# Editing a nanobody against CutA

The target is the divalent-cation tolerance protein CutA from Campylobacterota: MNKTDYCIVTTTVDTEKSAKEIARTLLEARLAACIQIFPIESLYHWEGAVAESREFLLQMKTRSGHFPAIQEQIEQLHSYDIPEIIMTPLLDANEAYLAWIDEETL

The starting nanobody, numbered sequentially rather than by an antibody scheme, is: QVQLQESGGGLVEAGGSLRLSCLGSGLISSLDAVGWFRQAPGKEREFVASINWNGGSTNYADSVKGRFTISRDNAKNTVYLQMSSLKPEDTAVYYCAGGKIGKKSVWGQGTQVTVSS

In silico complex, binder last:
Amino acid sequence: MNKTDYCIVTTTVDTEKSAKEIARTLLEARLAACIQIFPIESLYHWEGAVAESREFLLQMKTRSGHFPAIQEQIEQLHSYDIPEIIMTPLLDANEAYLAWIDEETL
Amino acid sequence: QVQLQESGGGLVEAGGSLRLSCLGSGLISSLDAVGWFRQAPGKEREFVASINWNGGSTNYADSVKGRFTISRDNAKNTVYLQMSSLKPEDTAVYYCAGGKIGKKSVWGQGTQVTVSS
Repeated sequence: MNKTDYCIVTTTVDTEKSAKEIARTLLEARLAACIQIFPIESLYHWEGAVAESREFLLQMKTRSGHFPAIQEQIEQLHSYDIPEIIMTPLLDANEAYLAWIDEETL
Repeated sequence: QVQLQESGGGLVEAGGSLRLSCLGSGLISSLDAVGWFRQAPGKEREFVASINWNGGSTNYADSVKGRFTISRDNAKNTVYLQMSSLKPEDTAVYYCAGGKIGKKSVWGQGTQVTVSS
């Protein structure tokens, strides 16, 4: 199997409710095998200052070919004007885990 | 949607003090940050001060450090700018703005501050 066919997709939202809604939607659609949710603090540039936000980061374990469908679903559900939706391809992983991703996704 | 309204502007002598208020129509605590900006005629709007809601950390433009203090009152849903040692160059329309990650900033309509020499 080609390891770069697998990826982590990340997005961030401002509430746990929204994070779980996105996660459940993607899992029910079998667009990801596992989605981990982390409470995070974000620092960012705002109007010449540094602003701080409390957010939730979602990490989605999936195949790279699912990214366009994942992006479409997140954009429909997300409340931000400019949501973060980033794919990071895997360089390597244990083969049993990758096989499990194949089993649990379309 | 949070809407912001400034008040407290006016005419003040150089060396004087003035307190601006920024009142939210929705919970200001839903924003990540609230700040004050100012614009003199014919100039670009410039940053003055901001306060981050989490932890209450503050930021100031160099031109106002030691003279201006930003603060908040959650119970009154209000952010304040206490201005002291005012100078004629502080004359401007002062705007309150609020920021939230991933969203466009919200701006008030502004309040005029005029510092006479």

All structures and binding effects described here are computed predictions, not measurements.

## S50K/N52R/S105W

The binder's S50 grazes target W46 and A49, N52 hydrogen-bonds to the target backbone at V50 and E52, and S105 bonds to target W46 and E47. What happens when all three grow?

Result: The mutant underperforms the starting design by a wide margin in silico and finds no reliable pose. Crowding is plausible, but no single edit can be blamed.

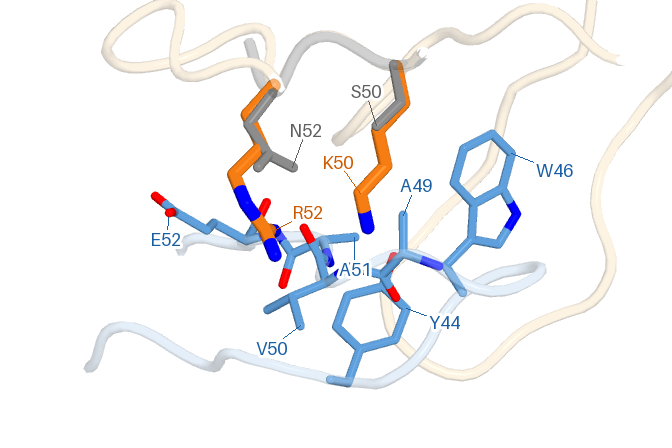
N52R and S50K, overlaid on the earlier pose near target W46, V50 and E52, with old side chains gray, new ones orange and target residues blue. The close-ups each come from a single predicted structure, whose polar contacts are dashed; some don't hold up in repeat predictions, and the text doesn't count them.

## G35Q/I101F/G102S

G35 in CDR1 brushes target W46. In CDR3, I101 rests against target Y44, S53, E55 and Y80, while G102 pairs backbones with target D81 and I82. How do larger residues fare?

Result: In silico, this mutant badly underperforms, with no dependable placement. Glutamine or the rigid phenylalanine ring may not fit.

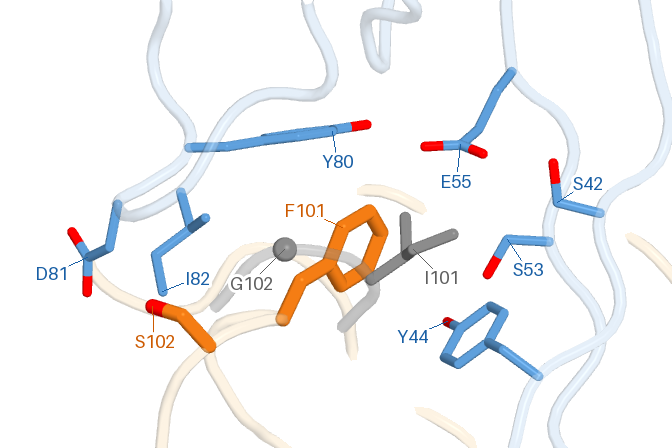
I101F and G102S near target Y44, Y80, D81 and I82.

## A33V/I101A

The binder's A33 lies against target W46, and I101 touches four target side chains. What follows from enlarging one and trimming the other?

Result: The mutant underperforms in silico. V33 adds contact with target A51, but A101 keeps only Y44, and binder N52 loses its bond to target V50. The lost isoleucine packing probably outweighs the gains, which include a salt bridge from binder K100 to target D14.

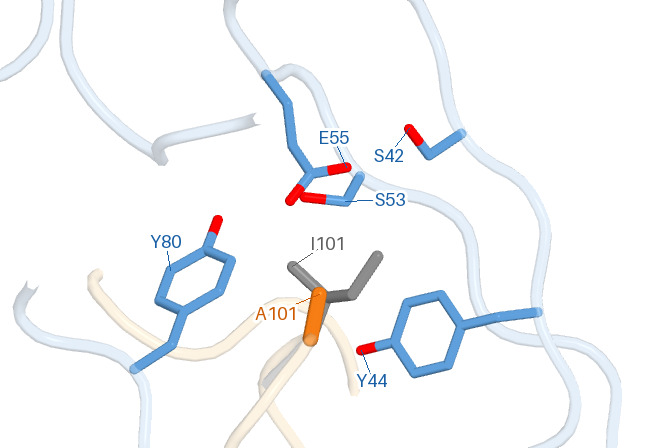
I101A beside target Y44, S53, E55 and Y80.

## G102R/K103R/S105K

In CDR3, G102 binds through its backbone alone, K103 skims target S79 and D81, and S105 hydrogen-bonds to target W46 and E47. What does more positive charge do?

Result: This mutant outperforms in silico and becomes the parent. R102 keeps the backbone pairing, forms salt bridges with target E55 and E84, bonds to T12 and packs against Y80 and I82. R103 pairs with target D14, and K105 with E47. Long cationic side chains appear to complement this acidic surface, though the credit is shared.

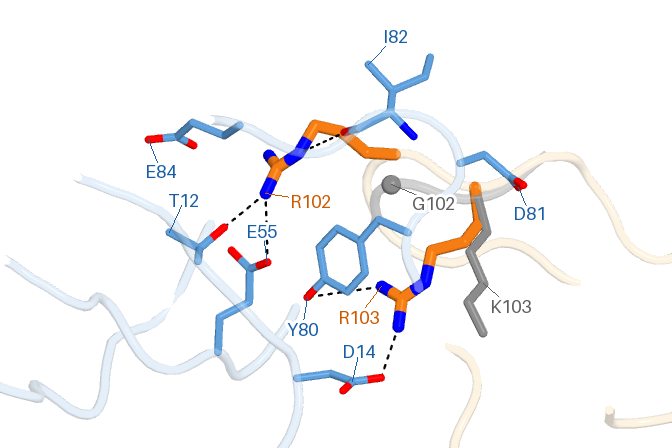
G102R and K103R among target T12, D14, E55, Y80 and E84.

## G99E/R102Q

The binder's G99 sits lightly against target Y44 and W46, while R102 bridges target E55 and E84. How does a shift toward negative charge play out?

Result: It underperforms the parent heavily in silico. E99 packs against both rings and bonds to W46. Q102 retains the backbone pairing but loses both salt bridges and the bond to T12. Lost charge pairing is a likely cost, and E99 may add strain or repulsion.

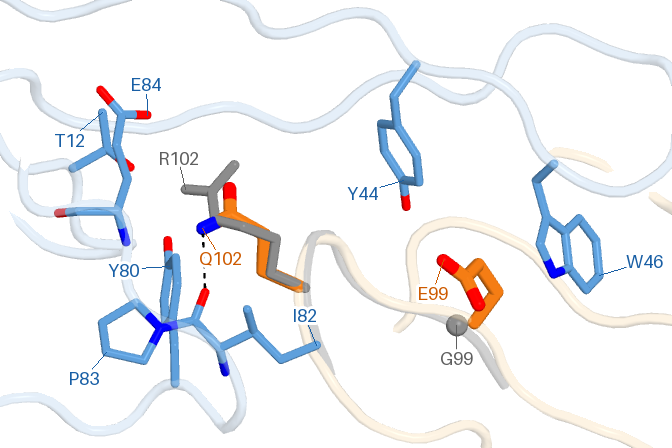
R102Q and G99E near target T12, Y44, W46 and E84.

## A97R/G99H/I101T

The binder's A97 and G99 just reach target W46, and I101 packs against target Y44, S53 and E55. What do more polar residues bring?

Result: No convincing pose emerges, and the mutant greatly underperforms in silico. Arginine and histidine may crowd W46, while threonine offers less nonpolar surface than isoleucine.

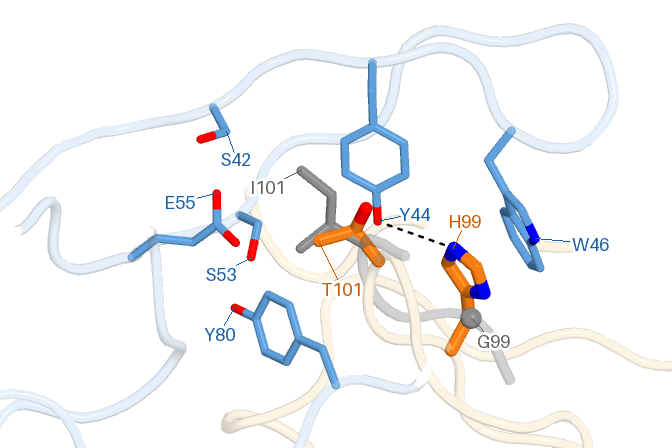
I101T and G99H near target Y44, W46, S53 and E55.

## I101M/R102D

Binder I101 lies on target Y44, and R102 pairs with two target glutamates. What comes of a flexible chain beside a reversed charge?

Result: The mutant underperforms sharply in silico and lacks a settled pose. D102 would probably repel target E55 and E84; methionine's own effect cannot be separated.

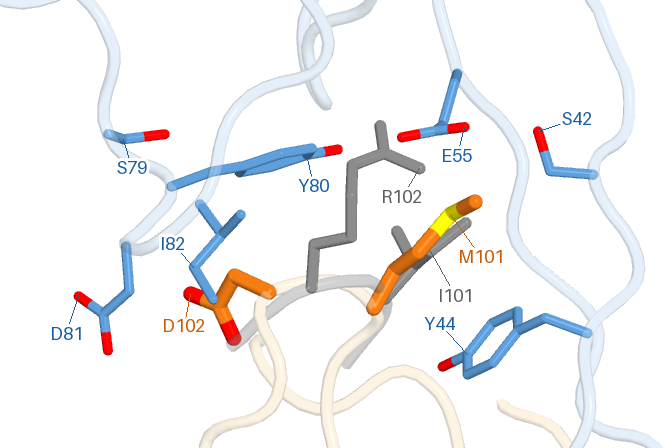
R102D and I101M near target Y44, E55, Y80 and D81.

## D32Y/G99A

D32 in CDR1 hydrogen-bonds to target Y44 and S53, and binder G99 also borders Y44. How does added bulk at both sites fare?

Result: With no trustworthy pose, the mutant underperforms by far in silico. Tyrosine probably cannot reproduce aspartate's short-reach bonds, and even a methyl at 99 may disturb the loop.

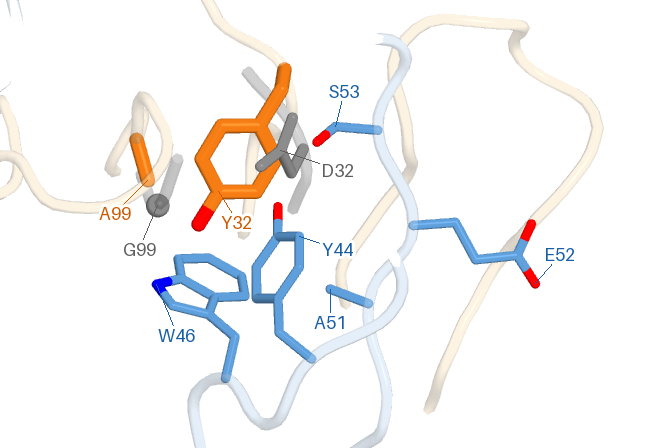
D32Y and G99A near target Y44, W46 and S53.

## G99A/R103Y

Binder G99 grazes target Y44 and W46, while R103 pairs with target D14 and leans on Y80. What do alanine and an aromatic ring offer?

Result: In silico, the mutant underperforms markedly. A99 packs against W46, and Y103 bonds to target S79 and touches Y80 and D81. The D14 salt bridge disappears, as does binder N52's bond to target V50. The new contacts apparently cannot offset losing the charge, the glycine, or both.

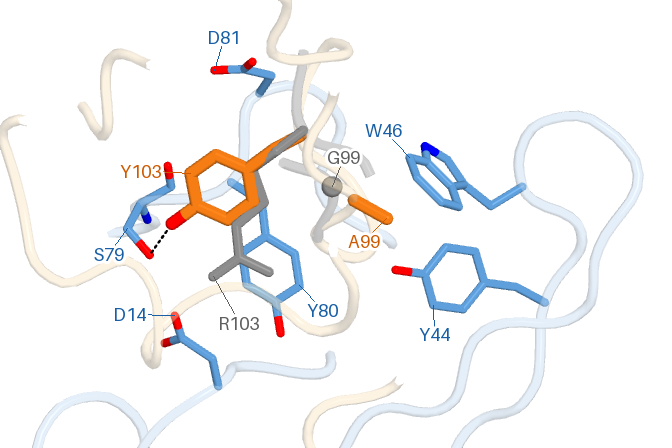
R103Y and G99A near target D14, W46, S79 and Y80.

## S57T/K100R

S57 in CDR2 has no lasting target contact, whereas K100 in CDR3 forms a salt bridge with target D14. What do two conservative edits change?

Result: The mutant outperforms in silico and is the new parent. T57 still makes no stable contact. R100 gives up the salt bridge and only brushes target Y44, while binder R103 gains packing against D14. These contacts do not clearly explain the improvement.

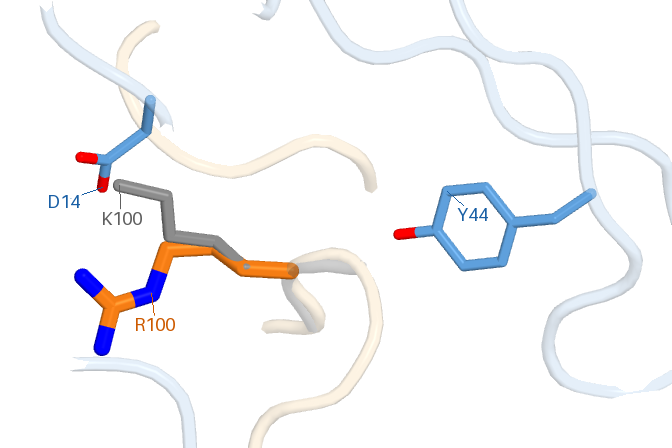
K100R near target D14 and Y44.

## W53S/T57S

Neither W53 nor T57 in the binder's CDR2 touches the target consistently. What happens when both become serine?

Result: Outperforming in silico, this mutant takes over as parent. Binder S53 stays out of contact, but S57 packs against target V50 and bonds to its backbone. Binder S50 gains a bond to target E47's backbone, and N59 meets target G48, although two other packing contacts fade. Since S57 made no steady contact earlier, removing the tryptophan may let CDR2 settle differently.

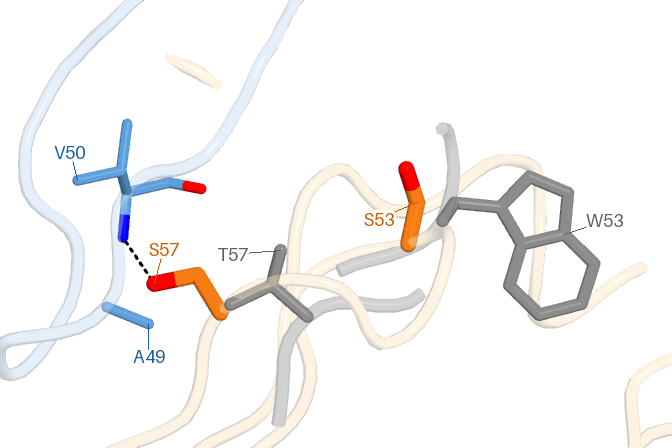
T57S and W53S, with target A49 and V50.

## S50W/R102Y

Binder S50 rests on target W46 and bonds to the E47 backbone, while R102 engages target T12, E55 and E84. How do aromatic replacements compare?

Result: The mutant severely underperforms in silico, without a credible pose. Tryptophan probably overfills the space beside W46, and tyrosine cannot form arginine's salt bridges.

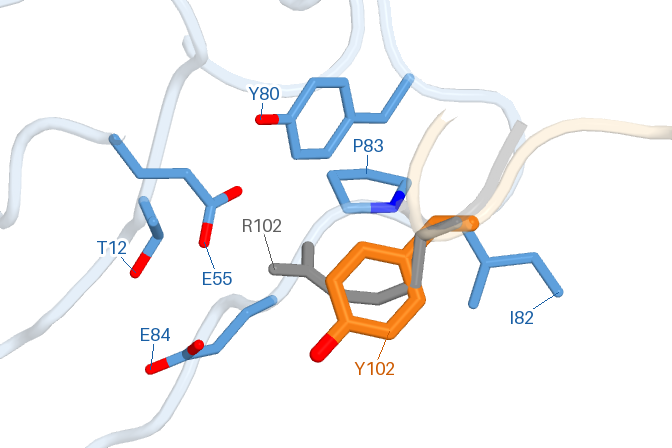
R102Y near target T12, E55, Y80 and E84.

## D32T/I101V

Binder D32 bonds to target Y44 and S53. I101 packs against both, and its backbone bonds to Y44. What do two small, branched residues do?

Result: This mutant underperforms by a large margin in silico. T32 loses the bond to target S53, and V101 loses its S53 packing and its bond to Y44. Binder S50 and S57 also drop their bonds to the target backbone, suggesting that a small local mismatch shifts the wider interface.

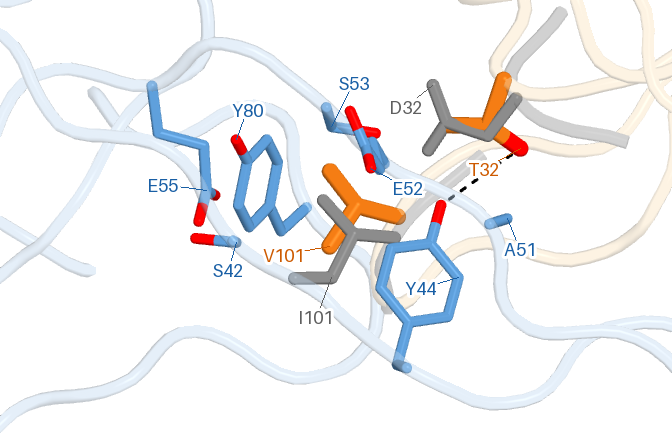
I101V and D32T near target Y44, S53, E55 and Y80.

## D32S/G99V/R100L

Binder D32 holds target Y44 and S53, while G99 and R100 only skirt Y44. What follows from a shorter polar residue and a more hydrophobic CDR3?

Result: The pose becomes uncertain, and the mutant strongly underperforms in silico. Serine may not sustain both of aspartate's bonds, and valine may distort a loop that depends on glycine.

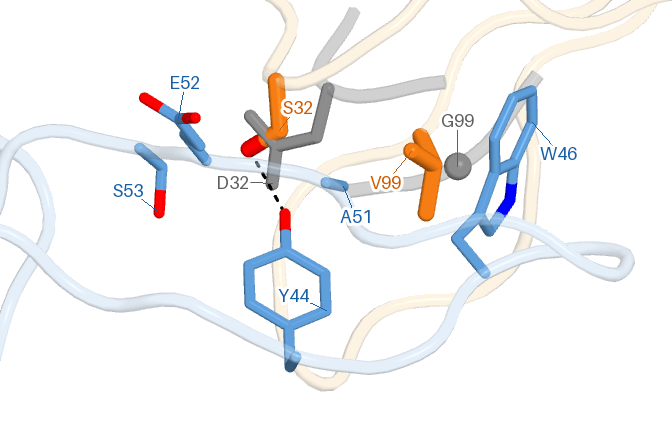
D32S and G99V near target Y44, W46 and S53.

## N59S/K104Y

Binder N59 bonds to target E47's backbone and touches G48. K104 packs against target D81 and bonds to it through its own backbone. How do serine and tyrosine fare here?

Result: In silico, the mutant underperforms drastically and has no well-defined pose. Serine may fall short of E47, and tyrosine removes a positive charge beside D81; either could matter.

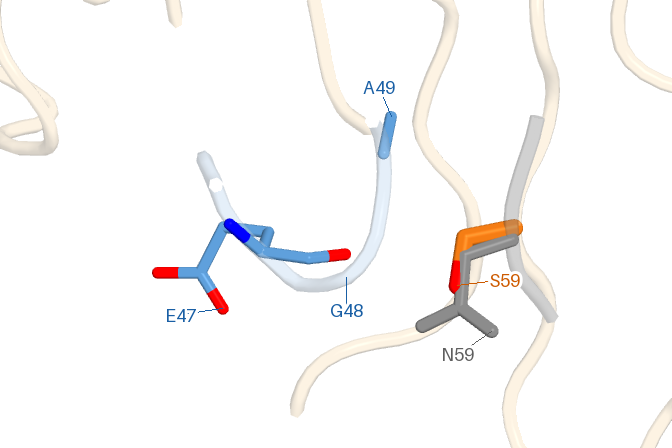
N59S, overlaid on the earlier pose beside target E47, G48 and A49.

## A97Y/K105R

Binder A97 glances off target W46, while K105 lies across W46 and forms a salt bridge with E47. What happens with more bulk and the same charge?

Result: The mutant underperforms considerably in silico, with no secure placement. Arginine could still pair with E47, so crowding by Y97 seems likelier, though neither edit is tested alone.

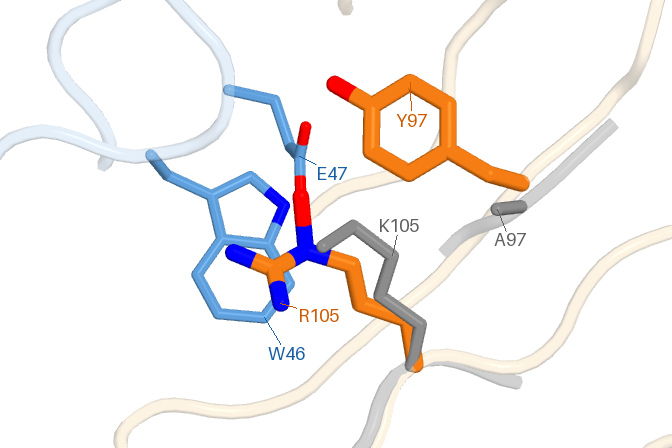
K105R and A97Y beside target W46 and E47.

## What CutA wants from a binder

The best design is the W53S/T57S mutant, which carries W53S/K100R/G102R/K103R/S105K relative to the start. It far outperforms the starting nanobody in silico and has a confidently predicted interface.

Its sequence is: QVQLQESGGGLVEAGGSLRLSCLGSGLISSLDAVGWFRQAPGKEREFVASINSNGGSTNYADSVKGRFTISRDNAKNTVYLQMSSLKPEDTAVYYCAGGRIRRKKVWGQGTQVTVSS

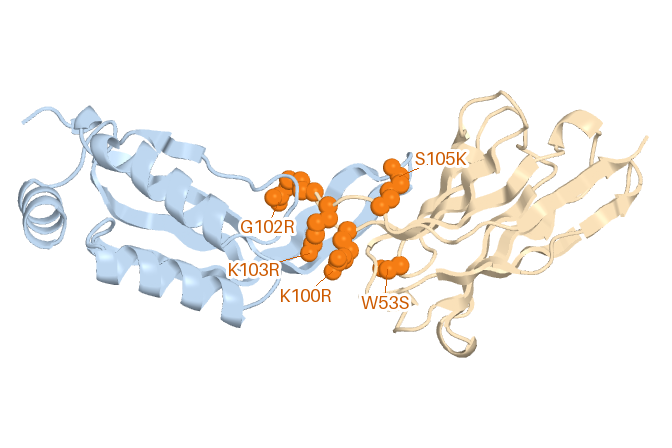
The final complex, with the target pale blue, the binder pale orange and side chains that differ from the start as orange spheres.

The predictions favor long, positive CDR3 side chains facing the target's acids: R102 at E55 and E84, R103 at D14, K104 beside D81, and K105 at E47. They also favor binder I101 against target Y44 and Y80, and binder D32 bonded to target Y44 and S53. In CDR2, compact polar residues (S50, N52, S57 and N59) bond to the target backbone at E47 and V50, and serine accompanies the best result at binder position 53.

The predictions argue against removing those positive charges, replacing D32 or I101, giving G99 a side chain, or adding bulk at binder positions 50 and 97 beside target W46. Because every mutant combines edits, these preferences are inferred from patterns rather than established one residue at a time.